# A Minibinder Against an Archaeal Histidine Kinase

The target was a histidine kinase from Archaea, possibly a single domain of the protein. Its site combined an exposed strand edge, bearing acidic and hydrophobic side chains, with a neighboring helix that offered aromatic rings and basic groups.

Target sequence: MLSSVFFNILKNAVRHNDKEDIEIDIAVTEDMGTVTVQIADNGPGIPDSQKEAVFGKGEQGLKSPGTGMGLYLVATLVTSYGGEVWIEDNDPEGAVFLVELPKAR

Starting minibinder sequence: DDEKEKELELNNGTTLEFTVDDNRWTVFFTDDDDDDNKRIRRVTVIAPRPNLSLLIKLLDAIKDVLIDDGFGDPEEIEDFFRDVFDFYDN

Both the structures and the binding effects described here came from prediction, not measurement.

In the starting model, the fourth strand of the 90-residue binder paired with target residues Ile22 to Val28. Its first helix lay against target Phe6, Phe7, Leu10 and Lys11. Each mutant was built from and compared with the baseline, the best design so far. Residues below belong to the binder unless assigned to the target.

## The hydrophobic core

Introduced together, Asn37 to Asp, Asn51 to Thr and Leu58 to Phe lowered the predicted affinity. Phe58 kept the leucine's contacts with target Phe6, Ile26 and Val37 and added Val28, but Leu54 lost target Val37. In the loop before the helix, Thr51 gave up the asparagine's hydrogen bond to target Glu30. These losses may have outweighed the added packing, and the starting design remained the baseline.

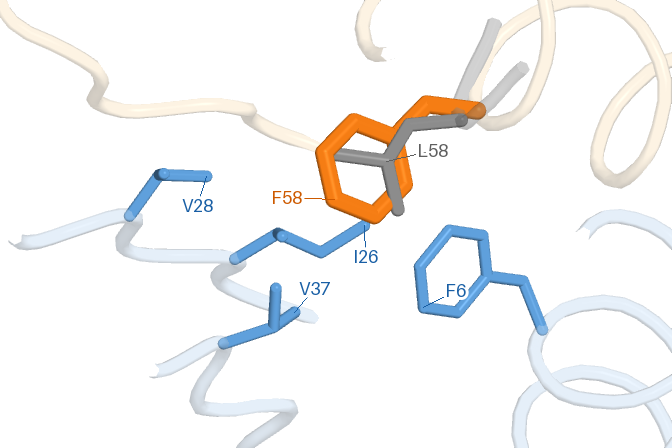
Leu58 to Phe beside target Phe6, Ile26, Val28 and Val37, with the old side chain gray, the new one orange and target residues blue. Only one of the repeated predictions is pictured each time, with dashes for its possible hydrogen bonds; the text goes by what most predictions agree on, which may be fewer bonds.

The mutant combining Arg39 to Asn, Leu58 to Trp and Val65 to Trp showed greatly reduced predicted binding and was dropped. No reliable bound structure emerged. Arg39 had formed salt bridges with target Glu20 and Asp21, which asparagine cannot make, and two bulky indoles may have crowded the helix's contact face.

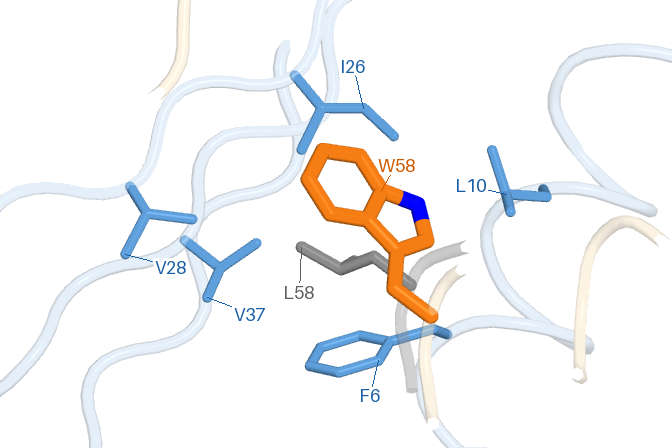
Leu58 to Trp, laid onto the earlier design's pose, among target Phe6, Leu10, Ile26, Val28 and Val37.

Val45 to Phe, Ala61 to Ser and Asp69 to Val made the design bind worse in the model, so the baseline stood. Phe45 reached target Val28 and Ser61 hydrogen-bonded to the backbone of target Ser3. However, Val69 lost the salt bridge to target Lys11, and Arg42 its bridge to target Asp25. New contacts alone did not guarantee a gain.

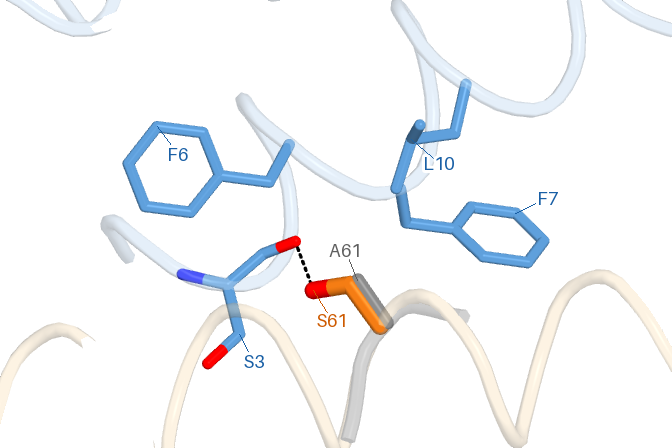
Ala61 to Ser near target Ser3, Phe6, Phe7 and Leu10.

With Ile46 to Val, Pro48 to Ile and Leu58 to Val, predicted affinity was roughly conserved, and the baseline was retained. Val46 preserved the backbone hydrogen bonds to target Ile26 and Val28, as suits a strand-forming residue. Position 48 exchanged packing against target Val28 for a backbone bond, perhaps offsetting the shorter Val58's loss of target Val37.

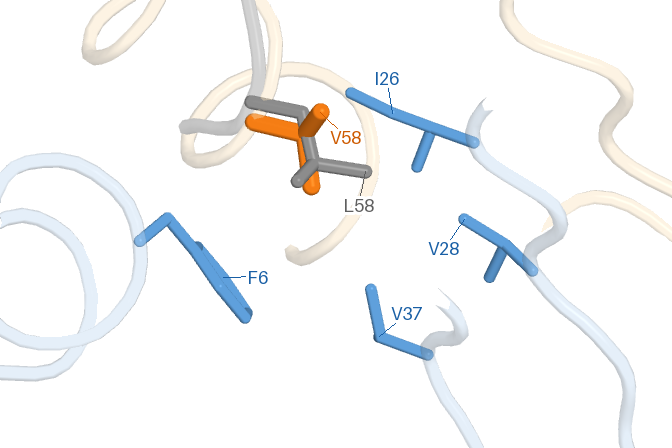
Leu58 to Val beside target Phe6, Ile26, Val28 and Val37.

## The strand edge and its flanks

The Arg41 to Glu, Arg42 to Lys and Val45 to Lys mutant showed far weaker predicted binding, could not be placed reliably and was discarded. Arg41 had paired with target Asp21, and Arg42 with target Glu23 and Asp25. Glutamate was probably repelled by this acidic stretch, while Lys45 put a charge where valine had touched target Ile26.

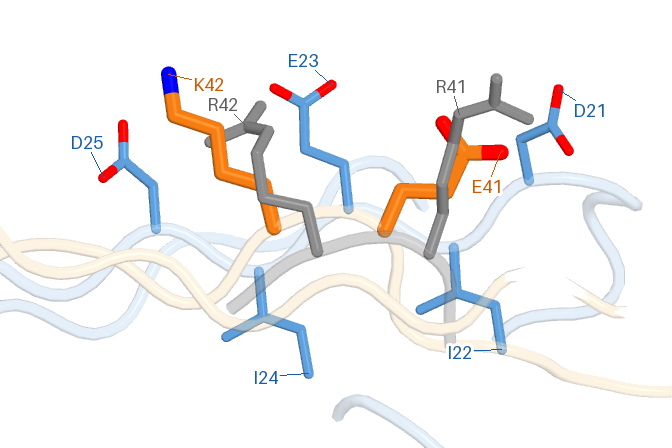
Arg42 to Lys and Arg41 to Glu along target Asp21 to Asp25.

Lys38 to Glu, Arg39 to Tyr and Asp68 to Lys made computed binding much worse and were rejected. The complex was too uncertain to interpret, but the swaps removed the charged partners of target Glu20, Asp21 and Lys11. Both charge reversals plausibly brought like charges together.

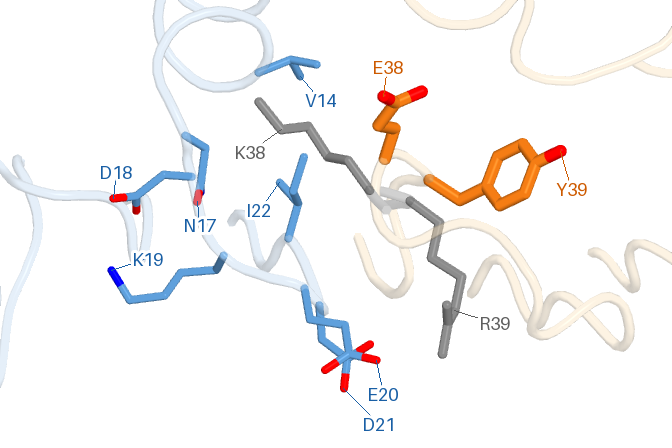
Arg39 to Tyr and Lys38 to Glu near target Asn17, Glu20 and Asp21.

Placed in the binder, Lys38 to Arg, Leu54 to Lys and Lys57 to Arg compromised the expected affinity and were not kept. Position 38 moved its hydrogen bond from the backbone of target Asn17 to that of Val14. Lys54 touched only target Val35, where leucine had covered Phe6, Val28 and Val37, and Arg57 also left target Phe6. Poorer hydrophobic packing was a plausible cost.

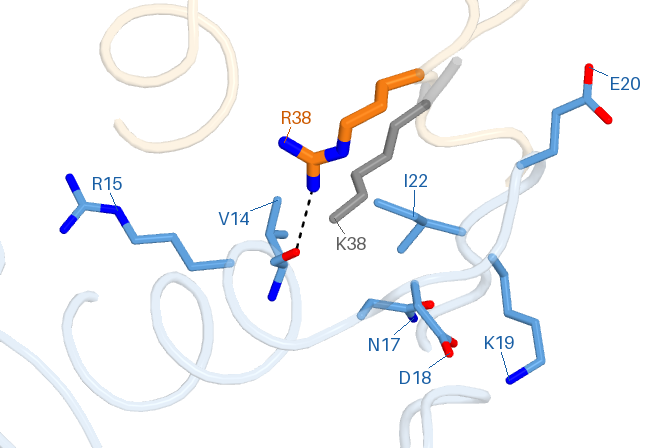
Lys38 to Arg near target Val14, Arg15 and Asn17.

The mutant carrying Thr44 to Tyr, Ile62 to Val and Asp69 to Asn showed reduced binding in the prediction, leaving the baseline in place. Tyr44 maintained the strand pairing, and position 62 stayed marginal. The clearest change was at target Lys11, which lost its salt bridge to position 69 and its contact with Val65.

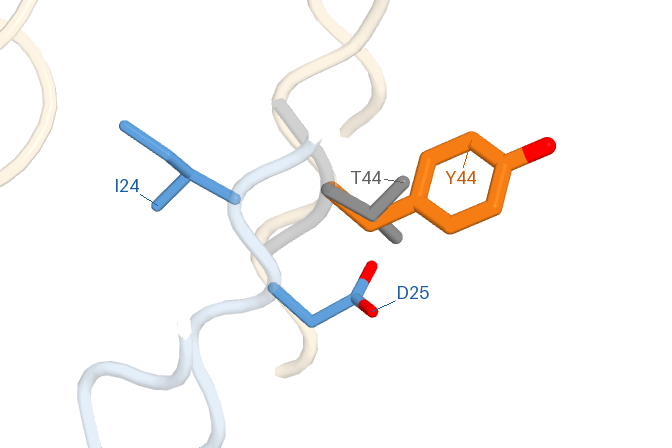
Thr44 to Tyr beside target Ile24 and Asp25.

Arg41 to His, Ile46 to Asn and Val65 to Arg were predicted to make binding far worse and were set aside, with no dependable model of the complex. Val65 had nestled among target Phe7, Leu10 and Lys11, probably a poor place for a long cation. Asparagine also favors strands less than isoleucine does.

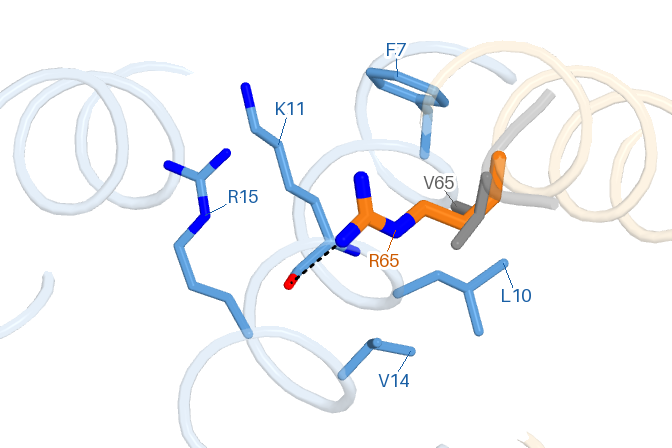
Val65 to Arg among target Phe7, Leu10, Lys11, Val14 and Arg15.

In combination, Lys38 to Glu, Val45 to Ala and Leu54 to Trp gave a sharply lower modelled affinity and were abandoned. The binder's position was uncertain. Alanine may have covered target Ile26 too thinly, while tryptophan may have overfilled the leucine's space between target Phe6, Val28 and Val37.

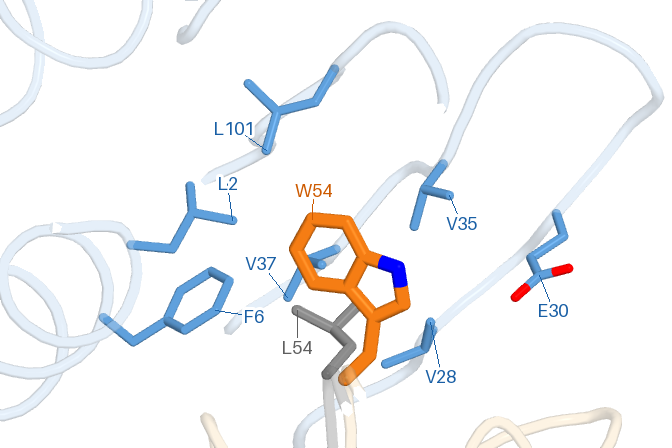
Leu54 to Trp among target Phe6, Val28, Val35 and Val37.

## The helix rim and the loops

The Pro50 to Ser, Lys57 to Asp and Asp64 to Arg mutant showed improved predicted binding and became the baseline. Target Ser3 gained a contact with Asp57 and hydrogen bonds from Arg64 and the unchanged Asp60, while Arg64 still lay against target Phe7. Ser50, like the proline, only grazed target Glu30. The polar network seemed to outweigh some lost packing at target Val37 and Lys11, although no swap was tested alone.

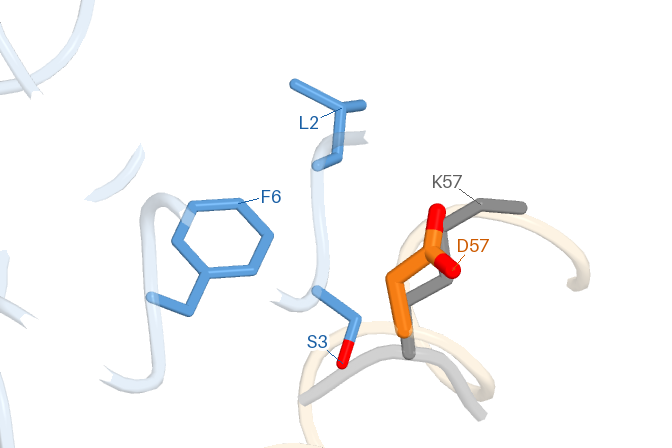
Lys57 to Asp beside target Leu2, Ser3 and Phe6.

Lys38 to Leu, Ile40 to Leu and Val45 to Met made little difference to computed binding and were not adopted. Position 38 had no lasting contact in either this baseline or the mutant, and Met45 covered target Ile26 as valine had. Leu40 added target Ile22 and Ile24 while Val43 lost the latter, suggesting an even trade.

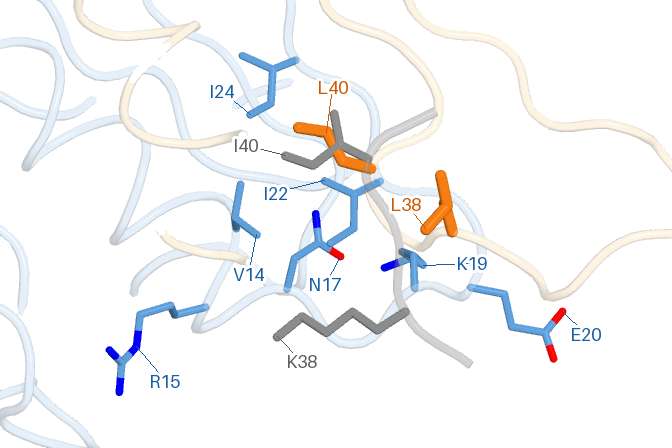
Ile40 to Leu and Lys38 to Leu near target Val14, Asn17, Ile22 and Ile24.

Introduced into the binder, Ile40 to Pro, Asn51 to Gln and Asp69 to Gln gave a greatly improved predicted affinity, and all three entered the baseline. Asn51 had by then only brushed target Glu30 and Val35. The longer glutamine hydrogen-bonded to that glutamate and rested on target Val28 and Val35. Gln69 replaced a salt bridge to target Arg15 with packing, and Val65 regained target Lys11. Pro40 lost contact with target Val14 but may have stiffened its loop. The share owed to each swap remained unknown.

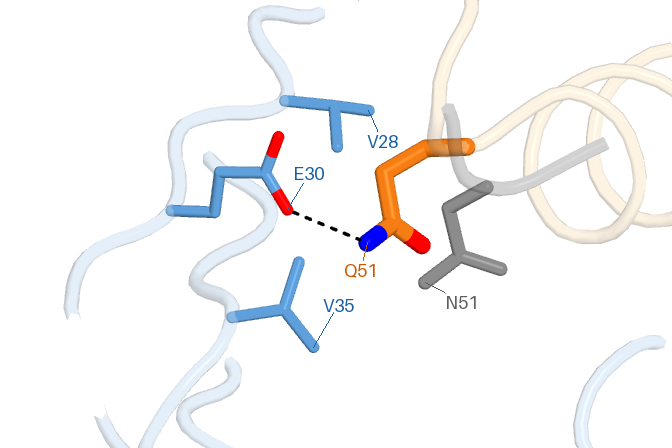
Asn51 to Gln beside target Val28, Glu30 and Val35.

## The middle of the helix and the start of the strand

The Ala61 to Gly, Lys63 to Arg and Asp68 to Asn mutant showed weaker modelled binding than the new baseline and was dropped. Glycine removed the methyl group that had met target Phe6 and Phe7, and may have loosened the helix. Neutral Asn68 lost the salt bridge to target Lys11. Position 63 made no stable contact in either form.

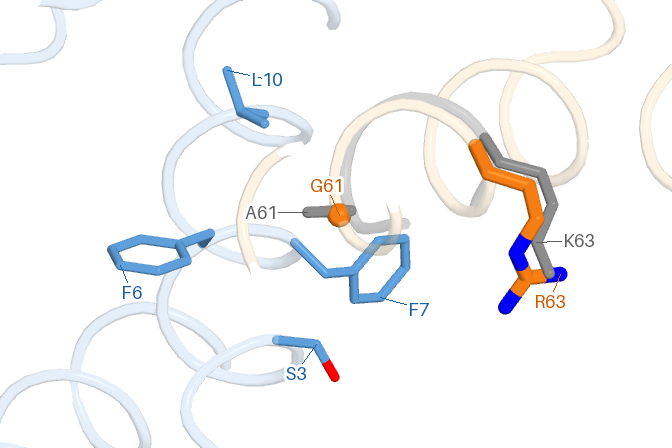
Ala61 to Gly and Lys63 to Arg with target Ser3, Phe6, Phe7 and Leu10.

Glu9 to Arg, Asp22 to Gly and Arg41 to Val made predicted binding worse, and the baseline held. Val41 kept contact with target Ile22 but not Asp21, and Arg42 lost its salt bridge to target Asp25. The first two swaps lay outside the interface, so contacts could not explain any part they played.

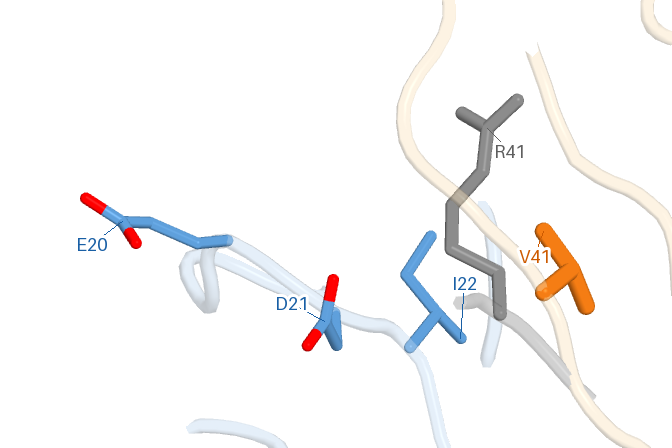
Arg41 to Val beside target Glu20, Asp21 and Ile22.

Together, Ala61 to Gly, Asp68 to Asn and Phe71 to Tyr severely compromised the computed affinity and were rejected. The losses at positions 61 and 68 recurred, and Tyr71 scarcely reached target Val14, where phenylalanine had packed. The steeper fall suggested that the added hydroxyl was unwelcome, though the earlier glycine mutant also differed at position 63.

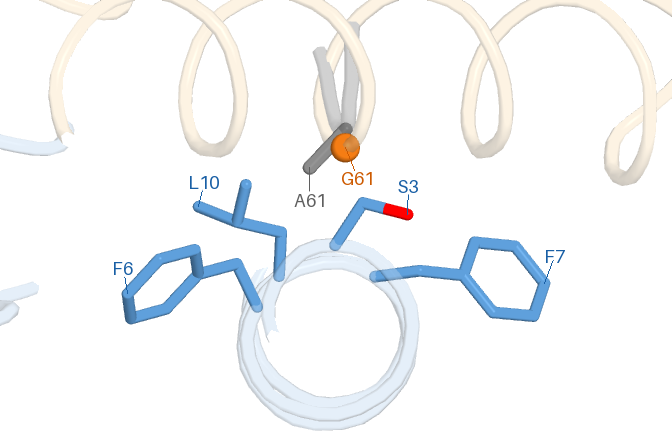
Ala61 to Gly near target Ser3, Phe6, Phe7 and Leu10.

Leu58 to Ile, Ala61 to Gly and Lys63 to Arg made the design bind worse in the prediction and were not carried forward. Ile58 lost target Val37, although Leu54 picked it up, and Gly61 again gave up the aromatic contacts. Binding was expected to fall even with Asp68 intact, which pointed toward glycine as a liability without isolating it.

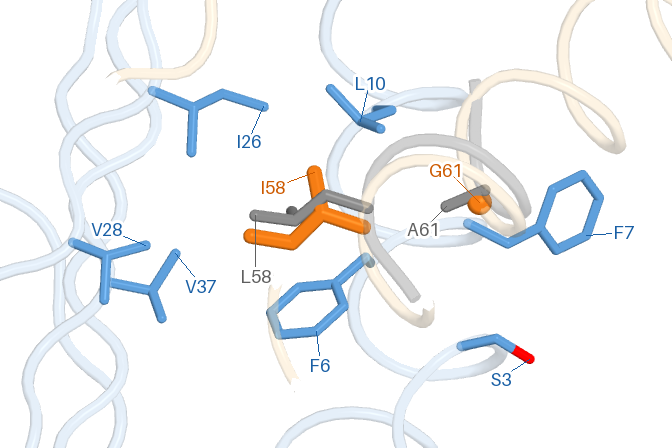
Leu58 to Ile and Ala61 to Gly with target Phe6, Phe7, Ile26 and Val37.

## The whole interface

The best design carried Ile40 to Pro, Pro50 to Ser, Asn51 to Gln, Lys57 to Asp, Asp64 to Arg and Asp69 to Gln. Its interface was modelled with confidence, and it was predicted to bind far better than the start.

Final sequence: DDEKEKELELNNGTTLEFTVDDNRWTVFFTDDDDDDNKRPRRVTVIAPRSQLSLLIDLLDAIKRVLIDQGFGDPEEIEDFFRDVFDFYDN

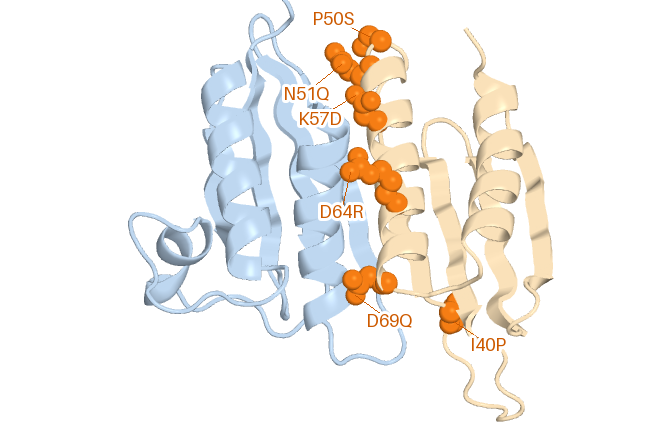
The final complex, with the target pale blue, the binder pale orange and side chains that differ from the start as orange spheres.

The predictions favored a strand paired through the backbone of positions 42, 44 and 46, with arginines at 41 and 42 beside the target's acidic edge. They favored modest hydrophobic side chains in the core: Val43 and Val45 on target Ile26, Leu54 and Leu58 on target Phe6, and Ala61 and Val65 along the target helix. Met45 and Val58 were tolerated in combination with other swaps.

At the rim, the favored design offered Ser50 and Gln51 to target Glu30, Asp60 and Arg64 to target Ser3, Asp68 to target Lys11, and Phe71 to target Val14. Although swaps were only tested in groups, the predictions argued against aromatic bulk or charge at positions 45, 54, 58 and 65, glycine at 61, loss of the acid at 68, and new acids facing the target's acidic edge.